Student: How does the starting design sit on its target, a MerR family transcriptional regulator from Aeromicrobium?

The target sequence, possibly just one domain: MADPHEAAEAEPTPGEGLTWGVSAAADQLGVATSTLRTWDRRYDVGPAFRTTGGHRRYSAADIDRVRRMADLIDAGATPESAARVVLDAVPPVE

The starting binder, a nanobody: QVQLVETGGGLVQPGGSLRLSCTASGFDSSYSLGTWYRQAPGKQRELVAVIWTSDGSTNYTDSVRGRFTISRDNTKNMVYLQMNSLKPEDTAVYYCNVDSKSSWGQGTQVTVSS

Folding the sequences together gives this model.
Amino acid sequence: MADPHEAAEAEPTPGEGLTWGVSAAADQLGVATSTLRTWDRRYDVGPAFRTTGGHRRYSAADIDRVRRMADLIDAGATPESAARVVLDAVPPVE
Amino acid sequence: QVQLVETGGGLVQPGGSLRLSCTASGFDSSYSLGTWYRQAPGKQRELVAVIWTSDGSTNYTDSVRGRFTISRDNTKNMVYLQMNSLKPEDTAVYYCNVDSKSSWGQGTQVTVSS
């Protein structure tokens, strides 16, 4: 079966624009691929889309959400609390 | 290194309101976010609210949603927490934070008791 390293280049998905595999997303975010997989598996912070082979595809919005989680953890939040606040962020007023 | 000073705490009755302020000084770059945390005696510090600089979006932990409002004044490096409908469970020392390089401030005590 296909190797999970298919993340070398961004790919479009229907209705989502460009997407990135786990390796490309990890490179953009400056985190390990294992961290992205753990955040998705344990905290539901990950992409909505997977390929037929089950490989994760991160949209720009997914990457932004993961970046926000990383920033919160750097600012002192636990992963669990960070995940809760990034999944349901309230749109800005004004 | 950013220094953080929290103010605005105090003693208030249930149902009351307080407005907390966070001054961030010694910083010469934009922050990506502003946050408030709280720590009750014998408990770990917990995230309460966040505001992201990029688009001004906010979020809150479930226990304060609808009662607390975080806001920011970028021109003064200030982050605020408006706390309404306060409950005894909100009693804690409140801390702010703005990035990974910040040292925690001393916090500001909020006590809600009848």

Tutor: It lies against two helices and their adjoining loops. Numbering sequentially along each chain, the binder's CDR2 meets the target's Arg68 and covers its Leu72 and Val85. Binder Tyr37 and Asn97 hydrogen-bond to the target backbone around Ala75, and framework Trp104 rests on target Gly76. Every structure and binding effect here is computed, not measured. Each mutant is compared with the incumbent, the best design so far.

Student: What happens when the binder's serine 57 goes to glutamine and serine 100 to asparagine?

Tutor: Ser57 hydrogen-bonds to target Arg68, and Ser100 rests against target Asp74. The mutant is inferior by the score. Gln57 lies against the target's Arg68, Val90 and Pro91 without that bond, while Asn100 only grazes Asp74. Either change could be responsible.

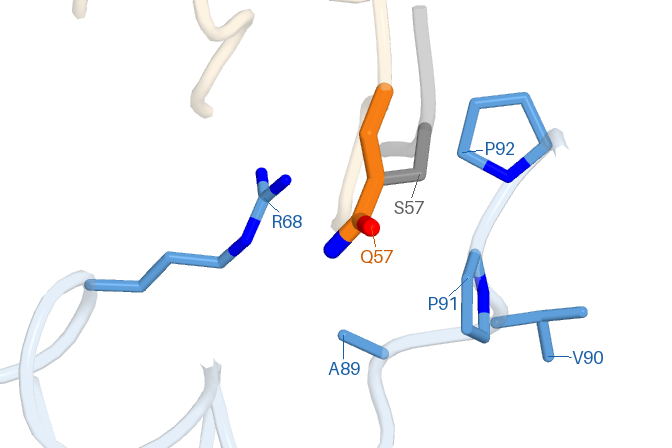
Serine 57 to glutamine near target Arg68, Val90 and Pro91, with the old side chain gray, the new orange and target residues blue. Here and below, any dashes link polar atoms that lie close in one sampled model; a bond that most other predictions lack is treated as absent in the text.

Student: And glycine 56 to glutamine with serine 100 to threonine?

Tutor: Gly56 just brushes target Pro92, while Ser100 has its Asp74 contact. The score is about level, so the starting design stays. Gln56 finds no steady partner and Thr100 hardly reaches Asp74. Binder Asp99 and Lys101 gain contacts while Leu47 and Val50 lose some, perhaps an even trade.

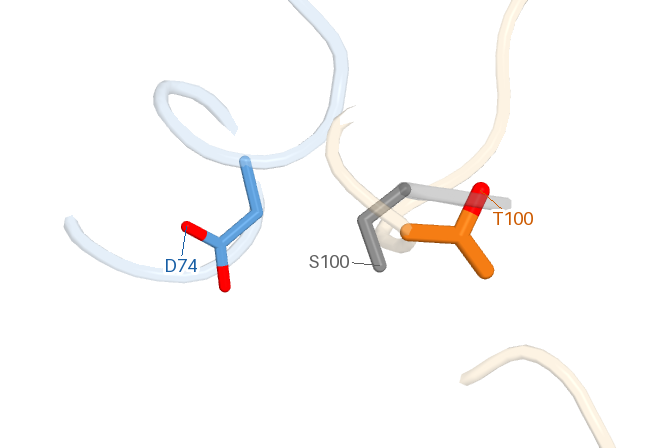
Serine 100 to threonine beside target Asp74.

Student: What about leucine 33 to valine with tryptophan 52 to valine?

Tutor: Leu33, in CDR1, touches target Asp71 and Leu72. Trp52, in CDR2, spans target Arg68, Leu72, Val85 and Val86. This pair is far inferior by the score, and no reliable binding position emerges. Shrinking both may remove too much nonpolar surface.

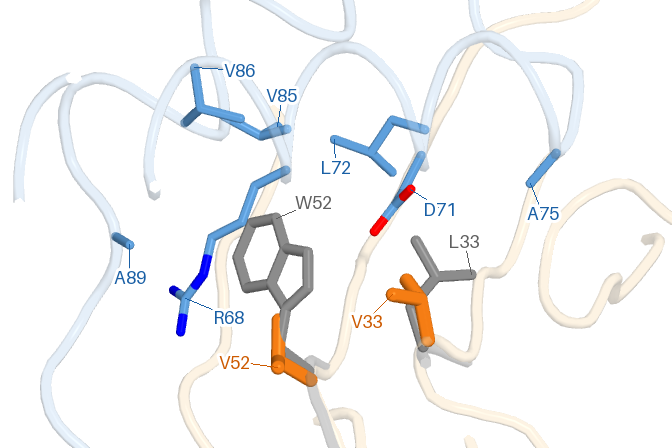
Tryptophan 52 to valine and leucine 33 to valine, overlaid on the earlier pose near target Arg68, Leu72 and Val85.

Student: And leucine 33 to valine alone?

Tutor: Leu33 again starts against target Asp71 and Leu72. By the score this mutant is superior, and it becomes the incumbent. Val33 keeps both contacts, and binder Asp99 now reaches Asp71, though a few contacts elsewhere go. A shorter side chain may fit this helix more comfortably. It also points to replacing Trp52 as the previous mutant's problem.

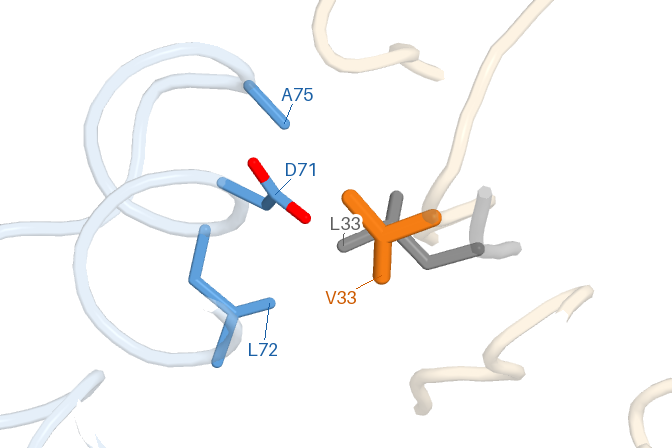
Leucine 33 to valine beside target Asp71, Leu72 and Ala75.

Student: With Val33 carried forward, how do serine 57 to threonine and asparagine 59 to leucine fare?

Tutor: Ser57 bonds to target Arg68, while Asn59 touches target Val85 and bonds to its backbone. The result is far inferior by the score. Thr57 still touches Arg68, and Leu59 touches target Val85 and Ala89, but both hydrogen bonds disappear. Binder Val33 also leaves target Leu72. The lost bonds may matter, though the two mutations can't be separated.

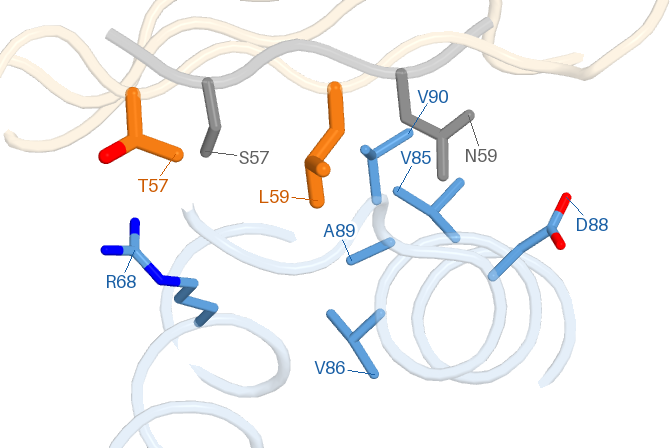
Asparagine 59 to leucine and serine 57 to threonine near target Arg68, Val85 and Ala89.

Student: What does tryptophan 52 to glutamine do?

Tutor: In the incumbent, Trp52 lies across target Arg68 and Leu72. The score rates the mutant far inferior, with no dependable docking. A flexible amide probably can't replace a broad ring that covers both a leucine and an arginine's side chain.

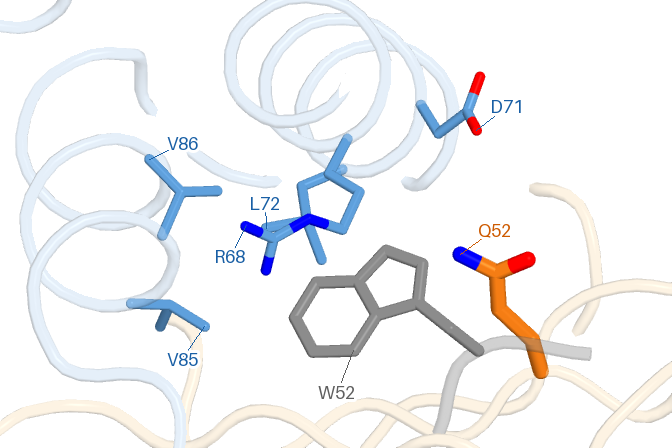
Tryptophan 52 to glutamine near target Arg68, Asp71 and Leu72.

Student: And tryptophan 52 to glutamate?

Tutor: That puts a negative charge where the ring meets target Arg68 and Leu72. It too is far inferior by the score, and its placement is uncertain. Glutamate could in principle pair with arginine, but the results with valine, glutamine and glutamate all suggest a need for a large nonpolar face.

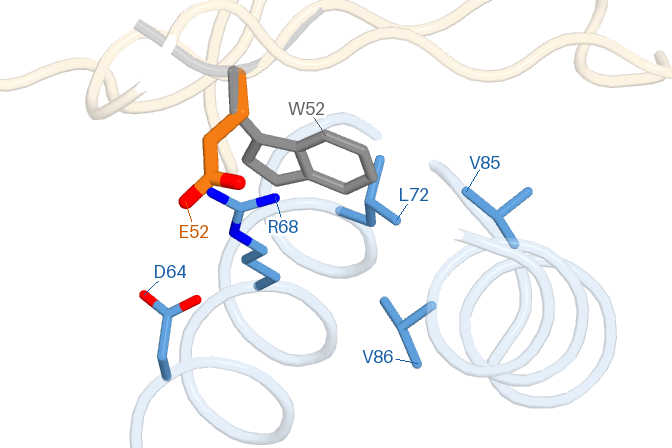
Tryptophan 52 to glutamate, overlaid on the earlier pose near target Arg68 and Leu72.

Student: How about serine 57 to leucine with asparagine 97 to valine?

Tutor: Ser57 has its bond to target Arg68, and Asn97, in CDR3, touches target Ala75 and bonds to its backbone. By the score, the combination is far inferior. Leu57 rests on target Ala89, and Val97 stays against Ala75. Neither side chain can hydrogen-bond, a plausible cost. Binder Asp62 also approaches the like-charged target Asp88, so blame is hard to assign.

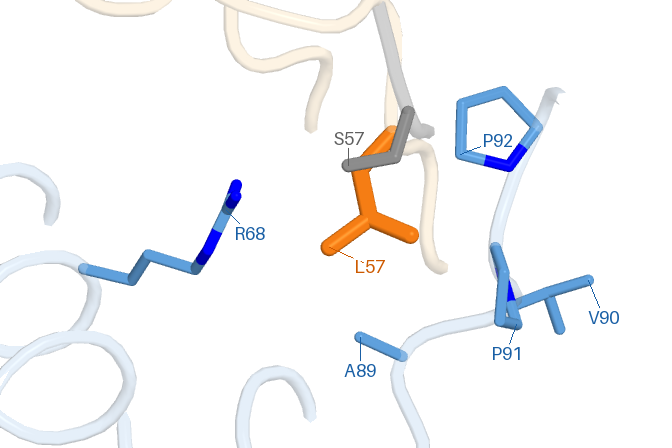
Serine 57 to leucine near target Arg68 and Ala89.

Student: What comes of valine 98 to threonine?

Tutor: Val98 only skims target Asp74 and Ala75. The score is essentially unchanged, and the incumbent stays. Thr98 skims the same residues, so a similar shape with a hydroxyl seems to matter little here.

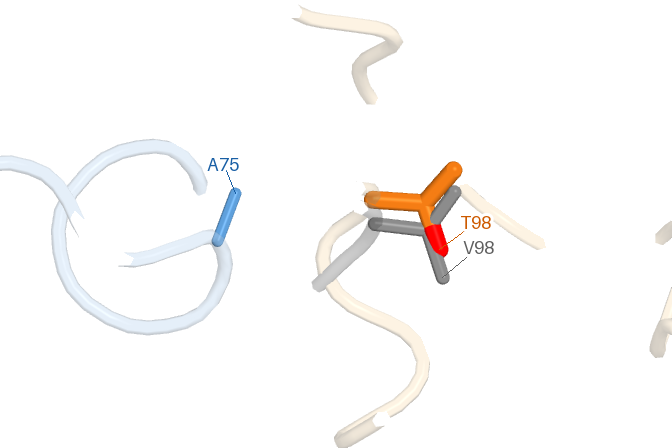
Valine 98 to threonine beside target Ala75.

Student: And threonine 35 to glutamate?

Tutor: Thr35 makes faint contact with target Leu72 and Ala75. This mutant proves far inferior by the score, with no convincing arrangement of the complex. Glutamate may force a longer, charged group against a nonpolar patch.

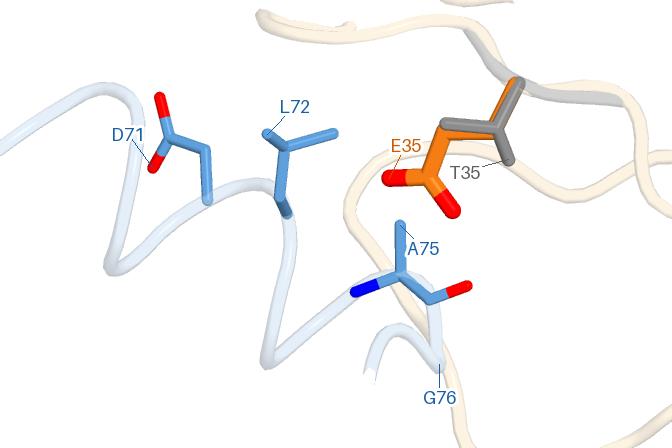
Threonine 35 to glutamate, overlaid on the earlier pose near target Leu72 and Ala75.

Student: What about serine 57 to arginine?

Tutor: Ser57 offers its hydroxyl to target Arg68. The replacement is far inferior by the score, and the binder finds no trustworthy position. A bulky positive group beside Arg68 would likely repel it, and is poorly suited to accepting its hydrogen bond.

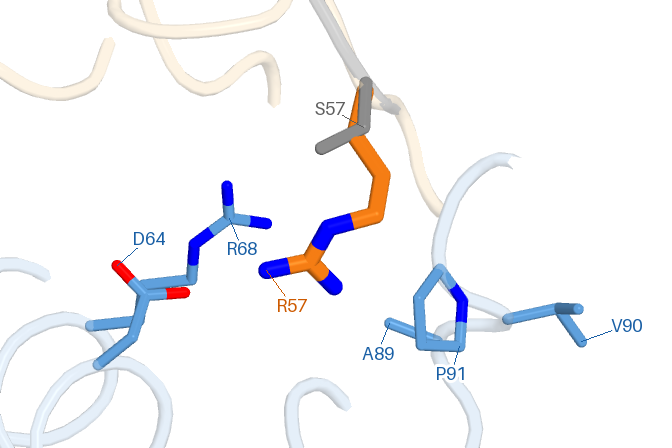
Serine 57 to arginine, overlaid on the earlier pose near target Asp64, Arg68 and Val90.

Student: How does valine 33 to phenylalanine compare?

Tutor: Val33 sits against target Asp71 and Leu72. Phenylalanine is inferior by the score. Its ring keeps those contacts and adds target Ala75, but binder Tyr37 loses its bond to Ala75's backbone, and binder Asn97 no longer nestles against that residue. The bulk probably displaces its neighbours, consistent with valine also outranking leucine.

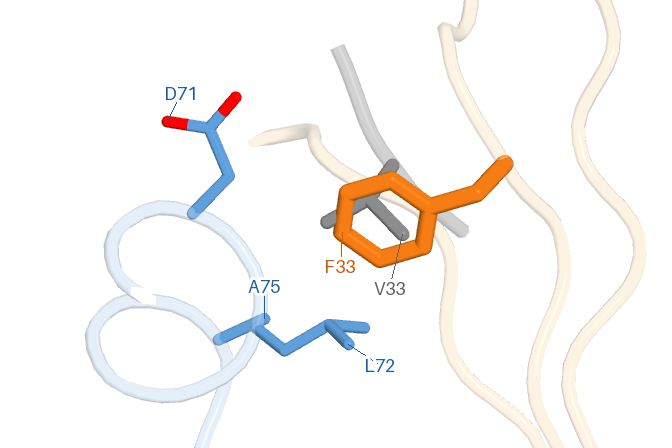
Valine 33 to phenylalanine beside target Asp71, Leu72 and Ala75.

Student: And lysine 101 to tyrosine?

Tutor: Lys101 scarcely touches target Asp74. The score puts the mutant far inferior to the incumbent, with no credible docking. So light a contact doesn't explain that, although losing a positive charge near an acidic surface may contribute.

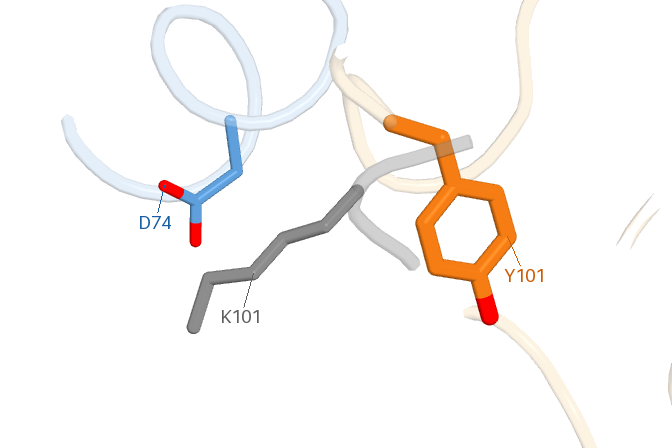
Lysine 101 to tyrosine, overlaid on the earlier pose beside target Asp74.

Student: What happens with threonine 35 to tyrosine?

Tutor: Thr35, as before, is just within reach of target Leu72 and Ala75. Tyrosine is far inferior by the score and leaves the binding position unresolved. Since charged and aromatic replacements both suffer, limited room is a likely common cause.

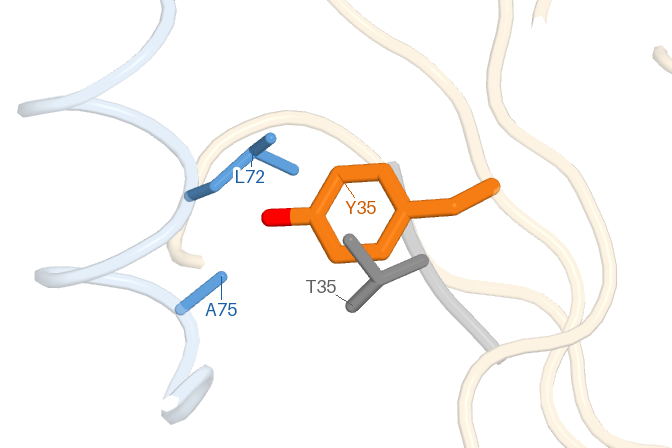
Threonine 35 to tyrosine near target Leu72 and Ala75.

Student: And aspartate 55 to threonine?

Tutor: Asp55 forms a salt bridge with target Arg68 and touches target Pro92. By the score the mutant is far inferior, and no reliable complex is predicted. Neutral threonine can't supply the charge pairing that probably anchors CDR2.

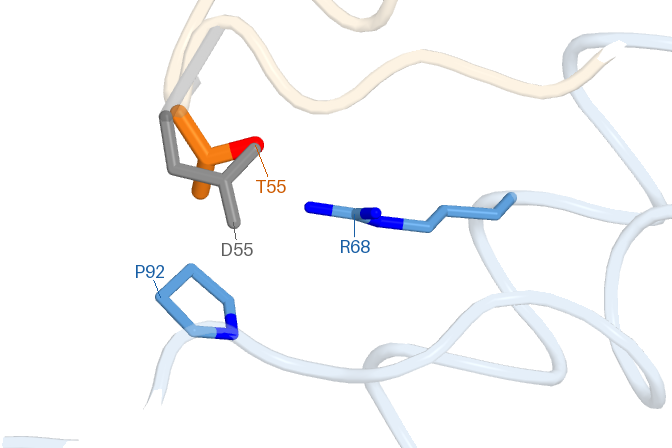
Aspartate 55 to threonine, overlaid on the earlier pose near target Arg68 and Pro92.

Student: How about serine 57 to glutamine with asparagine 59 to threonine?

Tutor: Ser57 bonds to target Arg68, and Asn59 both touches target Val85 and bonds to its backbone. This pair is superior by the score and takes over as incumbent. Gln57 hydrogen-bonds to Arg68, which it did not do when paired with Asn100. Thr59 stays against Val85 without the backbone bond, so that bond appears dispensable. Keeping a partner for Arg68 and setting a compact side chain on Val85 may both help, but neither mutation is tested alone.

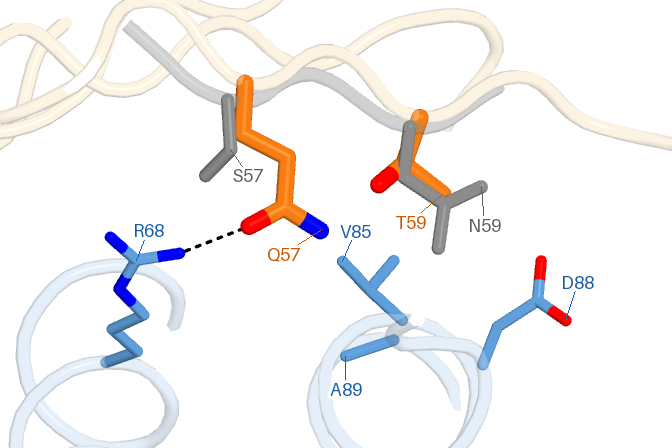
Serine 57 to glutamine and asparagine 59 to threonine near target Arg68 and Val85.

Student: On that incumbent, what does aspartate 99 to valine do?

Tutor: Asp99 touches target Asp71, putting two negative charges close together. The mutant comes out far inferior by the score. Val99 leaves Asp71 and only grazes target Asp74, and binder Lys101 loses its hold on Asp74, although binder Ser32 gains a hydrogen bond to Asp71. Asp99 may help shape CDR3 enough to outweigh the repulsion, but the contacts don't settle this.

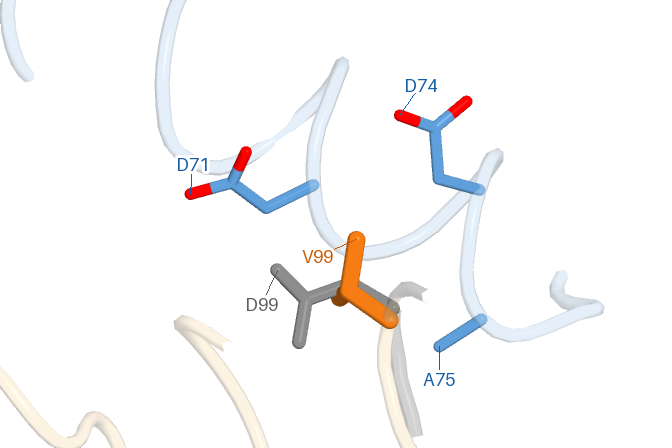
Aspartate 99 to valine near target Asp71, Asp74 and Ala75.

Student: Which design is best overall?

Tutor: The one carrying Val33, Gln57 and Thr59. It is far superior to the start by the score, though its predicted interface has only moderate confidence.

Its sequence is: QVQLVETGGGLVQPGGSLRLSCTASGFDSSYSVGTWYRQAPGKQRELVAVIWTSDGQTTYTDSVRGRFTISRDNTKNMVYLQMNSLKPEDTAVYYCNVDSKSSWGQGTQVTVSS

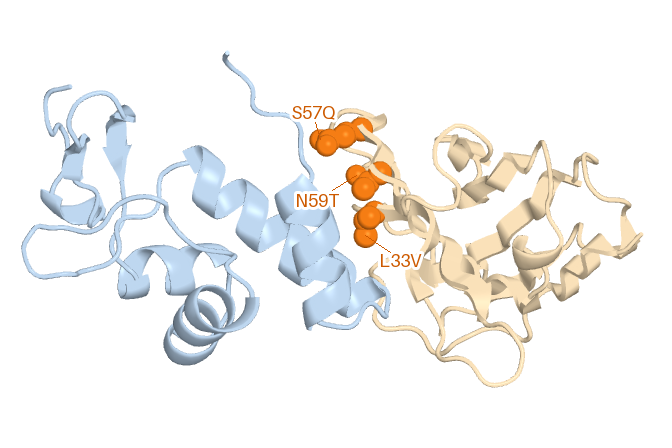
The final complex, with the target pale blue, the binder pale orange and the side chains changed from the start as orange spheres.

Student: So what does this target want from a binder?

Tutor: The predictions favor surrounding target Arg68 with the binder's acidic Asp55 and hydrogen-bonding Ser54 and Gln57, while Trp52's broad ring covers Arg68 and target Leu72. Compact Val50 and Thr59 suit target Val85, and small Val33 suits the helix at target Asp71. Binder Tyr37 and Asn97 supply hydrogen bonds to the backbone around target Ala75, with binder Trp104 on target Gly76.

They also favor keeping the binder's Thr35, Asp99 and Lys101, whose contacts understate their apparent importance. In the binder, they argue against bulk at 33 or 35, a smaller side chain at 52, a positive charge at 57 and losing the negative charge at 55.